The target was a winged helix-turn-helix transcriptional regulator from Flavobacteriaceae: MRYTYKNPENCPVTKIMSVVGGKWKFIILYIIRNSPKRFGQINQFIPSISNKVLTEQLRELEDDKIIQRRVLTDRIPVNVEYSLSAKGKQLVPLIELMGQLGENIS

The starting design was a 94-residue helical minibinder: SEEEEEEEEAERELFRLLSKVLEAVKEFIKVKDLKKQRKLVRKVSRYYSEFEEVVEEGELDEDSRAFFRLAANRIAALLELMEEILEKKEREAQ

Computed backbone of the complex, before any changes:
């Protein structure tokens, strides 16, 4: 739509669009940037995401060690929380700039 | 070891490039001049290309490569937003 470069494969925007790591991962990292969140809490911030897709995204982020999954066994029912790993925290400056820049677009 | 030094060097270069991108994006937000904003977009585009090259060709372990690929994806998204902002301003200037 907004990517109208003449040669798609040489266009920086098209090359950018081909980069793996979809919008959901960024949004999830933004949601949990300041504190751990449970699945339902994350889902509330993204009503358009299906439970299946959210589960898949969280699994991929955990497998890549960008987030941590913690099972809290001191409560019933058992709680599961997601938070940034030490490595994931290094993305916070990018995440915050994305928010600022997005606010400046209509 | 030689492997550890190469990994440290690649990671250092990636963080250096990331810092340059962040600086350019912050400046893009502050300036109003379209010519200056277009220059900043080109600068970010160049840093992104260098960043992606190091991510794919550099000596990185699997976890580091995954991390920097996610960072590269976010730089790409920043560049897309910058282009969108400029295209809107260019249409309004006509």
């Amino acid at each position: 739509m907004r990517y109208t470069y003449k040669n798609p494969e040489n266009c920086p925007v098209t090359k950018i669009m081909s980069v793996v790591g979809g919008k959901w991962k960024f949004i999830i990292l933004y949601i949990i940037r300041n504190s751990p969140k449970r699945f339902g809490q994350i889902n509330q911030f993204i009503p358009s995401i299906s439970n299946k897709v959210l589960t898949e995204q969280l699994r991929e982020l955990e497998d890549d060690k960008i987030i941590q999954r913690r099972v809290l066994t001191d409560r019933i029912p058992v709680n599961v929380e997601y938070s940034l790993s030490a490595k994931g925290k290094q993305l916070v400056p990018l995440i915050e700039l994305m928010g600022q820049l997005g606010e400046n677009i209509s | 070891s030689e492997e550890e030094e190469e990994e440290e060097e690649a990671e250092r270069e990636l963080f250096r490039l990331l810092s340059k991108v962040l600086e350019a994006v912050k400046e893009f937000i502050k300036v109003k001049d379209l010519k200056k904003q277009r220059k900043l977009v080109r600068k970010v585009s160049r840093y992104y290309s260098e960043f992606e090259e190091v991510v794919e060709e550099g000596e990185l372990d699997e976890d580091s490569r995954a991390f920097f690929r996610l960072a590269a994806n976010r730089i790409a998204a920043l560049l897309e937003l910058m282009e969108e902002i400029l295209e809107k301003k260019e249409r309004e200037a006509q």

The site was largely hydrophobic. The binder's first helix lay along target L94, L97 and L101, while its third ran from target K65 and I66 past F26 and L91 to M98 and I105. All structures and binding outcomes here came from computation, not experiment. Each design was made from the best design so far, and replacements carried forward only where stated.

## Design 1: Y48F, A72G

Binder Y48, in helix 2, touched target I16, while A72, in helix 3, had no steady contact. Y48F with A72G left predicted binding about level with the start. Neither new residue held a target contact, suggesting that the one with I16 mattered little.

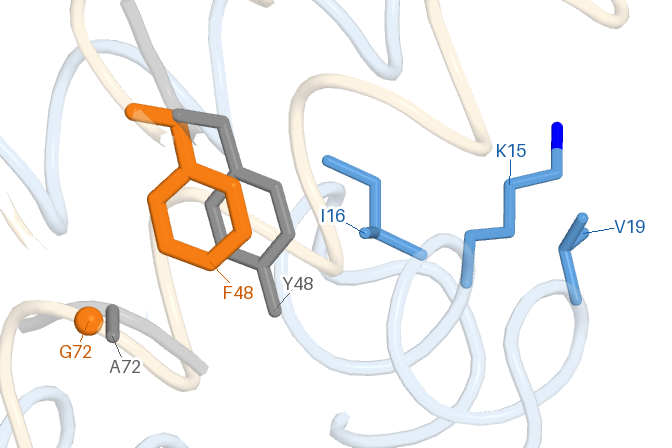
Y48F and A72G with target K15, I16 and V19; old side chains are gray, new ones orange and target residues blue. Dashes in these pictures mark polar contacts in a single prediction; a bond that most other predictions lack is treated as absent in the text.

## Design 2: V25F, R74E, E87L

Binder V25 lay against target L97 and L101, R74 touched target F26 and hydrogen-bonded to the G21 backbone, and binder E87 had no steady partner. The replacements were V25F, R74E and E87L, and the predicted outcome was a decline. No reliable complex emerged. Crowding at 25 or charge reversal at 74 could have been responsible.

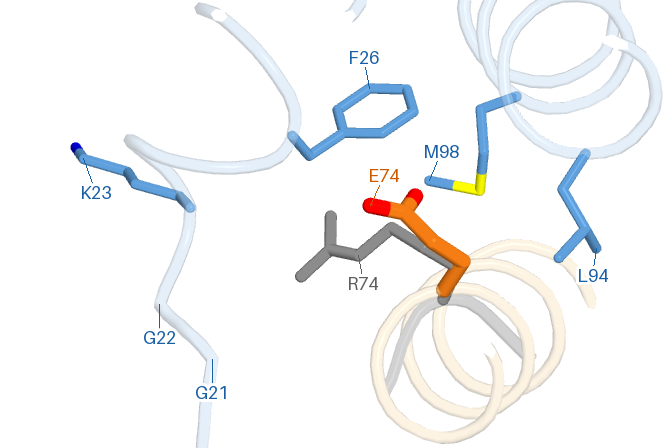
R74E, overlaid on the earlier design's pose, with target G21, K23, F26, L94 and M98.

## Design 3: I29L, S64D, A77D

Binder I29, in helix 1, touched target L101. In helix 3, S64 grazed target K87, and A77 grazed target I16 and M98. With I29L, S64D and A77D, predicted affinity increased, and all three were kept. The binder shifted, L29 reached target Q100 as well as L101, and D77 met target M98 and formed a salt bridge with K23. That charge pairing plausibly helped, though no replacement was tested alone.

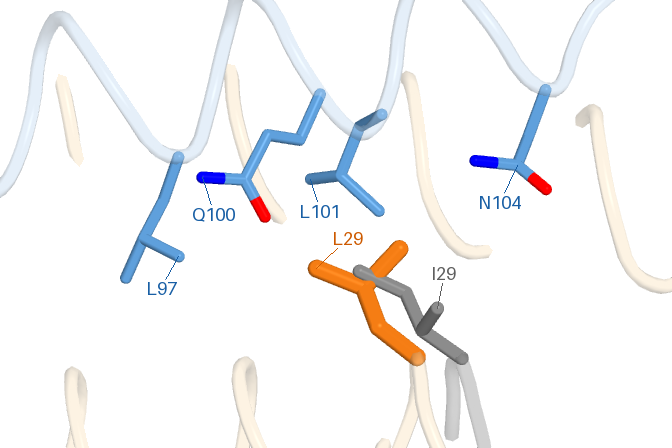
I29L with target L97, Q100, L101 and N104.

## Design 4: F28Y, I75L, L78I

Binder F28 touched target L101, I75 brushed target L94, and L78 sat against target L97, M98 and L101. Together, F28Y, I75L and L78I pushed predicted binding downward. The first two kept their contacts, but binder I78 and K26 both lost target L97. Branching nearer the backbone may have fitted position 78 less well.

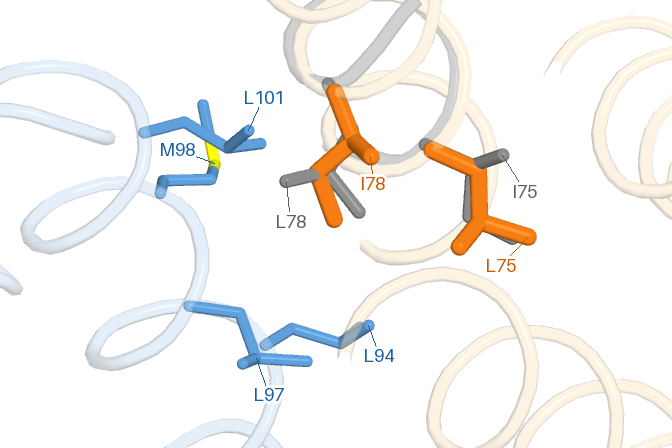
L78I and I75L with target L94, L97, M98 and L101.

## Design 5: F28I, F67L, E84H

Binder F28 rested on target L101, F67 on target I66, K87, Q90 and L91, and E84 on target V19. Modelled engagement by the F28I, F67L, E84H variant waned sharply. It had no dependable placement, perhaps because two aromatic rings had left the interface.

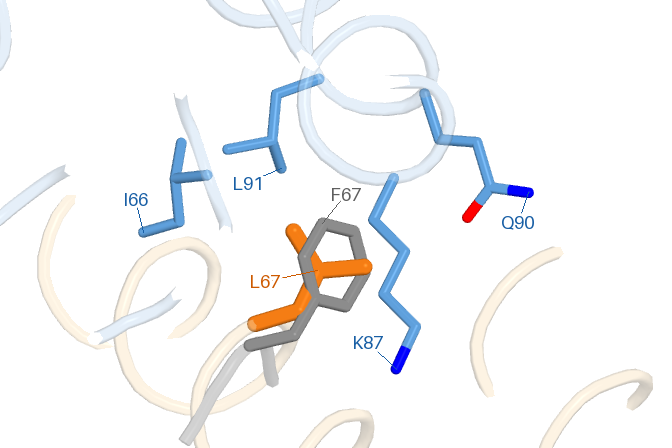
F67L with target I66, K87, Q90 and L91.

## Design 6: F67L

F67L alone removed the helix 3 ring lying among target I66, K87, Q90 and L91. In predicted binding, this design was far inferior to the best design so far. Again no reliable complex formed, so F67L could suffice to explain design 5. Leucine probably filled this space less fully.

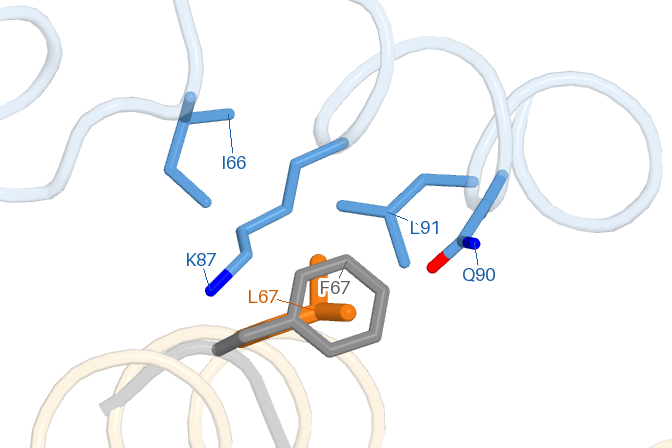
The single replacement F67L amid target I66, K87, Q90 and L91.

## Design 7: F15L, A71G, E80R

Binder F15 lightly touched target Q90, as did A71 target L91 and L94, and E80 target V19, V20 and K23. The changes were F15L, A71G and E80R, and computed binding declined. L15 lost its contact, while R80 leaned on V19 with its positive charge near K23. Repulsion may have contributed, as may glycine's tendency to loosen a helix.

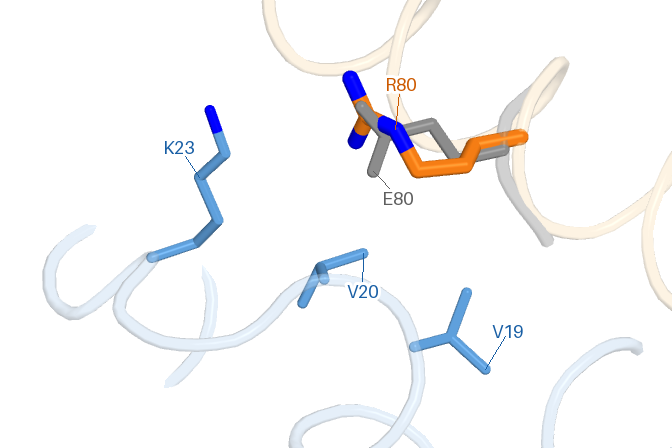
E80R with target V19, V20 and K23.

## Design 8: E84V

Binder E84, late in helix 3, lay against target V19. With E84V, expected affinity rose, and the replacement was kept. Valine preserved that contact, and binder E80 settled against target V20. A nonpolar side chain likely suited V19 better than a carboxylate did.

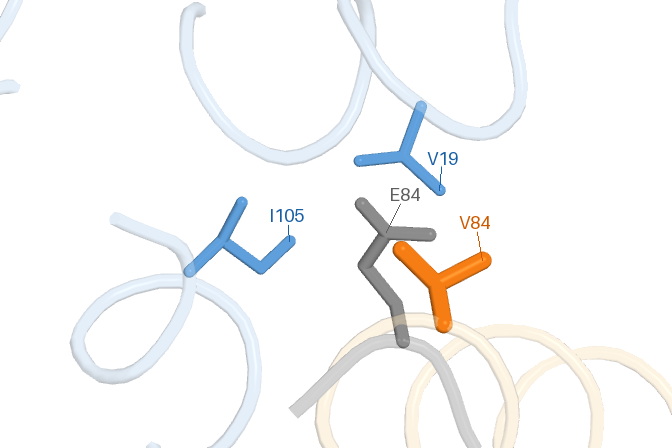
E84V with target V19 and I105.

## Design 9: L78Q

Binder L78 faced target L97, M98 and L101 from the middle of helix 3. L78Q drove predicted binding steeply downward. No trustworthy pose remained, probably because burying a polar amide among hydrophobic side chains left its hydrogen bonds unsatisfied.

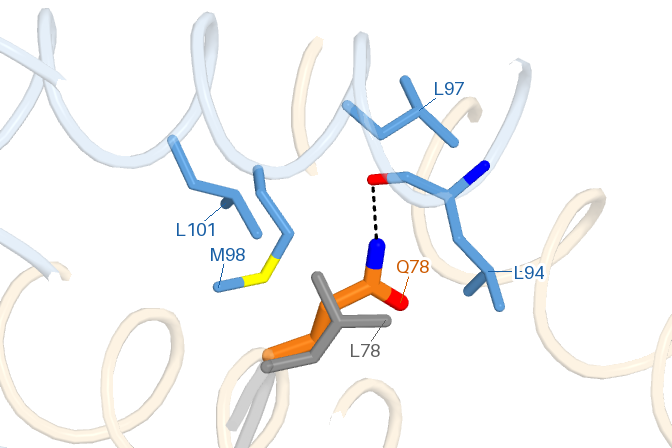
L78Q with target L94, L97, M98 and L101.

## Design 10: V25L

Binder V25, in helix 1, touched target L97 and L101. Modelled engagement by the V25L variant weakened. Leucine kept both partners, but binder L78 lost target L97, and binder R74 traded target M98 for L94. Leucine's different shape may have disturbed neighbouring packing.

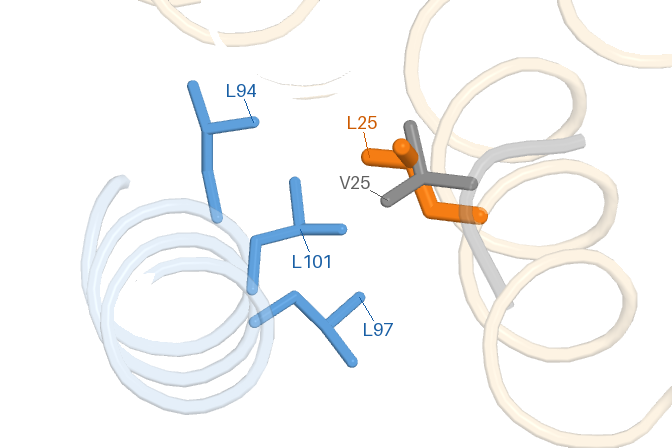
V25L with target L94, L97 and L101.

## Design 11: L22E, V25I

Binder L22 covered target P93, L94 and L97, and V25, a turn away, touched L97 and L101. L22E with V25I made the binder superior to the best design so far in predicted binding, and both were kept. E22 retained only L97, I25 held both partners, and binder L78 gained target F26 and L94, although binder K26 lost L97. Isoleucine may have added useful bulk while preserving valine's branching, but the two effects were not separated.

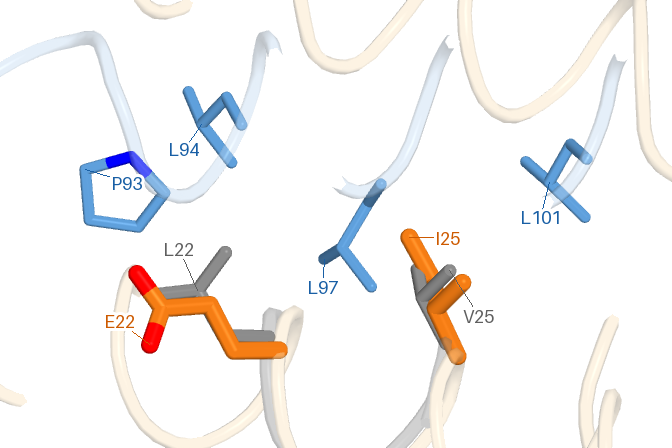
L22E and V25I with target P93, L94, L97 and L101.

## Design 12: L18F, A71S, L81Q

Binder L18 touched target L94, A71 skimmed target L91 and L94, and L81 nestled among target V19, V20, M98 and L101. The replacements were L18F, A71S and L81Q, and the predicted result was a large decline. The binder could not be placed with confidence. Glutamine in the hydrophobic surroundings of position 81 was a plausible but unisolated cause.

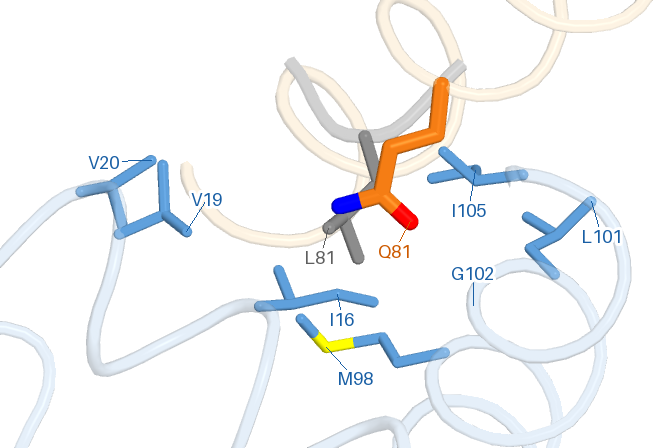
L81Q with target V19, V20, M98, L101 and neighbours.

## Design 13: F15Y, I25F, I85F

Binder F15 grazed target Q90, I25 met target L97 and L101, and I85 met target L101, N104 and I105. With F15Y, I25F and I85F, predicted affinity fell greatly. No credible arrangement emerged. The new rings may have been too bulky, and design 2 had also carried F25, though never by itself.

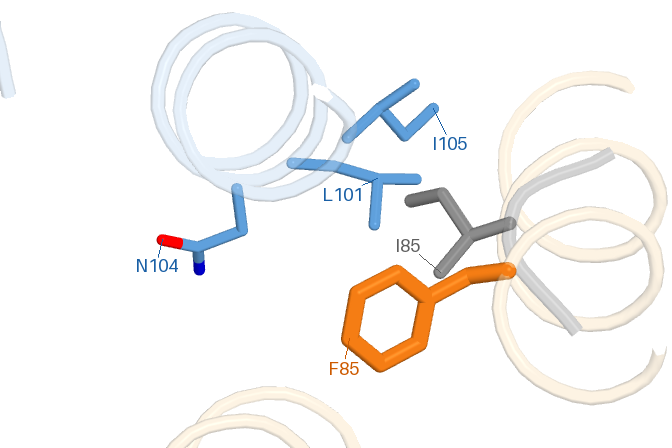
I85F with target L101, N104 and I105.

## Design 14: F67L

Binder F67 by now touched target K87, Q90 and L91. F67L again pushed predicted binding downward, though less severely. This time leucine sat against target I66, K87 and L91 but missed Q90, and binder L78 lost target F26. The intervening replacements may have made the interface more tolerant of losing the ring.

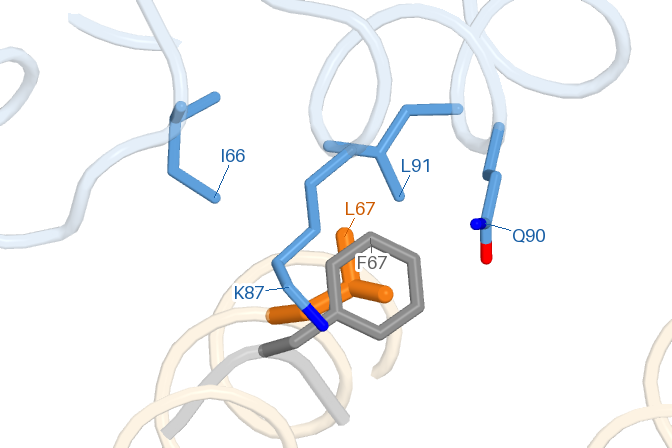
F67L beside target I66, K87, Q90 and L91.

## Design 15: R74L

Binder R74, in helix 3, rested on target F26, no longer making its original hydrogen bond. Modelled engagement by the R74L variant intensified, and the replacement was kept. Leucine contacted target F26, L91, L94 and I95, and binder L70 and N73 also reached F26. This hydrophobic hollow apparently preferred a compact nonpolar side chain to a long charged one.

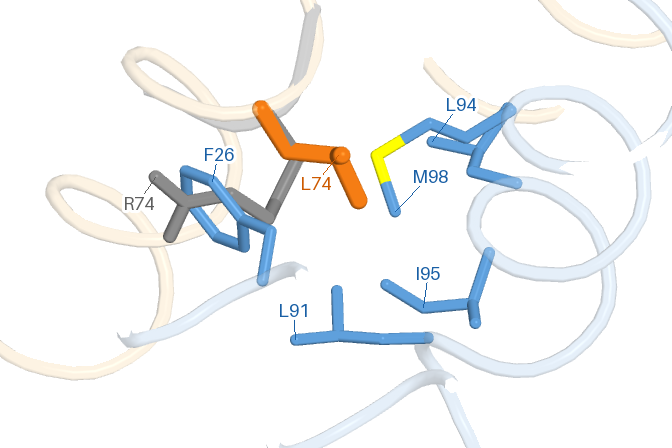
R74L with target F26, L91, L94, I95 and M98.

## Design 16: D33S

Binder D33 sat in a loop without a steady target contact. D33S left predicted binding roughly on par with the best design so far and was not kept. Serine found no partner either, which presumably explained the indifference.

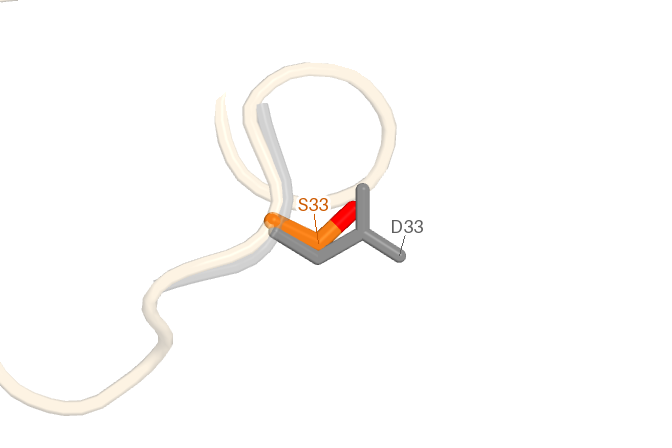
D33S, with no target residue near enough to draw.

## Design 17: L78F

Binder L78 now lay against target L94, M98 and L101. The replacement was L78F, and the computed outcome was a decline. The ring added target L97, but binder L70 and N73 lost target F26, and binder L74 lost target L94. Despite some new contacts elsewhere, the extra bulk may have levered helix 3 out of its better fit.

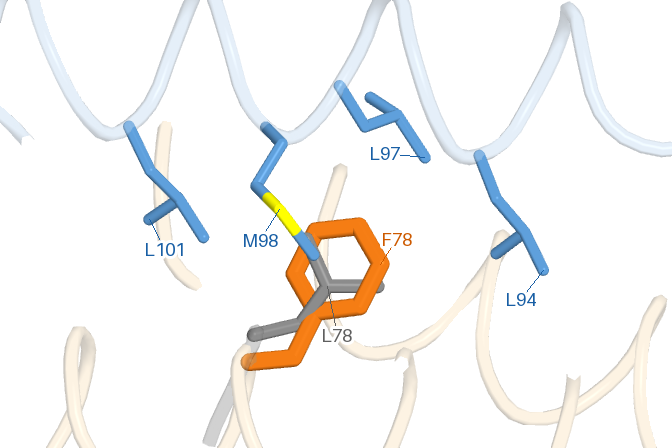
L78F with target L94, L97, M98 and L101.

## The resulting binder

Design 15 was the best overall, with predicted binding far better than the start and a confidently modelled interface. It carried L22E, V25I, I29L, S64D, R74L, A77D and E84V.

Its sequence was: SEEEEEEEEAERELFRLLSKVEEAIKEFLKVKDLKKQRKLVRKVSRYYSEFEEVVEEGELDEDDRAFFRLAANLIADLLELMEVILEKKEREAQ

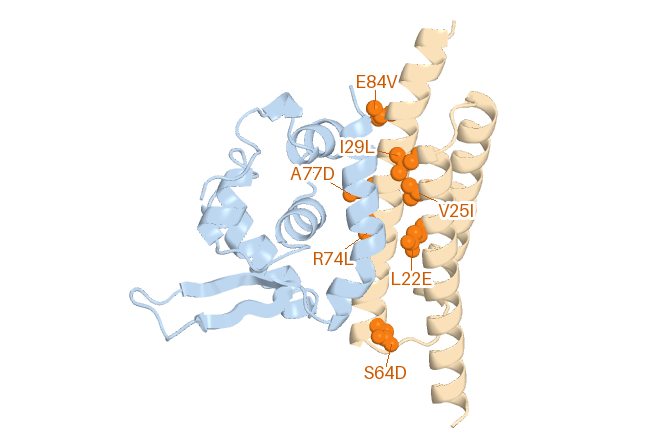
The whole final complex, with the target pale blue, the binder pale orange and side chains differing from the start as orange spheres.

## What this target wanted

The predictions favored a hydrophobic face on binder helix 3: an aromatic ring at 67 against target I66, K87 and L91, leucine at 74 beside target F26, and leucines at 78 and 81 against target M98 and L101. Valine at 84 suited target V19, while binder I25, F28, L29 and I85 surrounded target L101.

Around that core, the favored design paired acids with lysines: binder D63 with target K65, binder D64 with target K87, and binder D77 and E80 with target K23. These salt bridges were not tested individually.

The predictions argued against leucine at binder positions 25 and 67, and against glutamine or phenylalanine at 78. Less certainly, since they came in combinations, they disfavored positive charge near target K23, a polar residue at 81 and bulky rings at 25 or 85. Hydrophobicity alone was not enough in these models, because each core position also needed a suitable size and shape.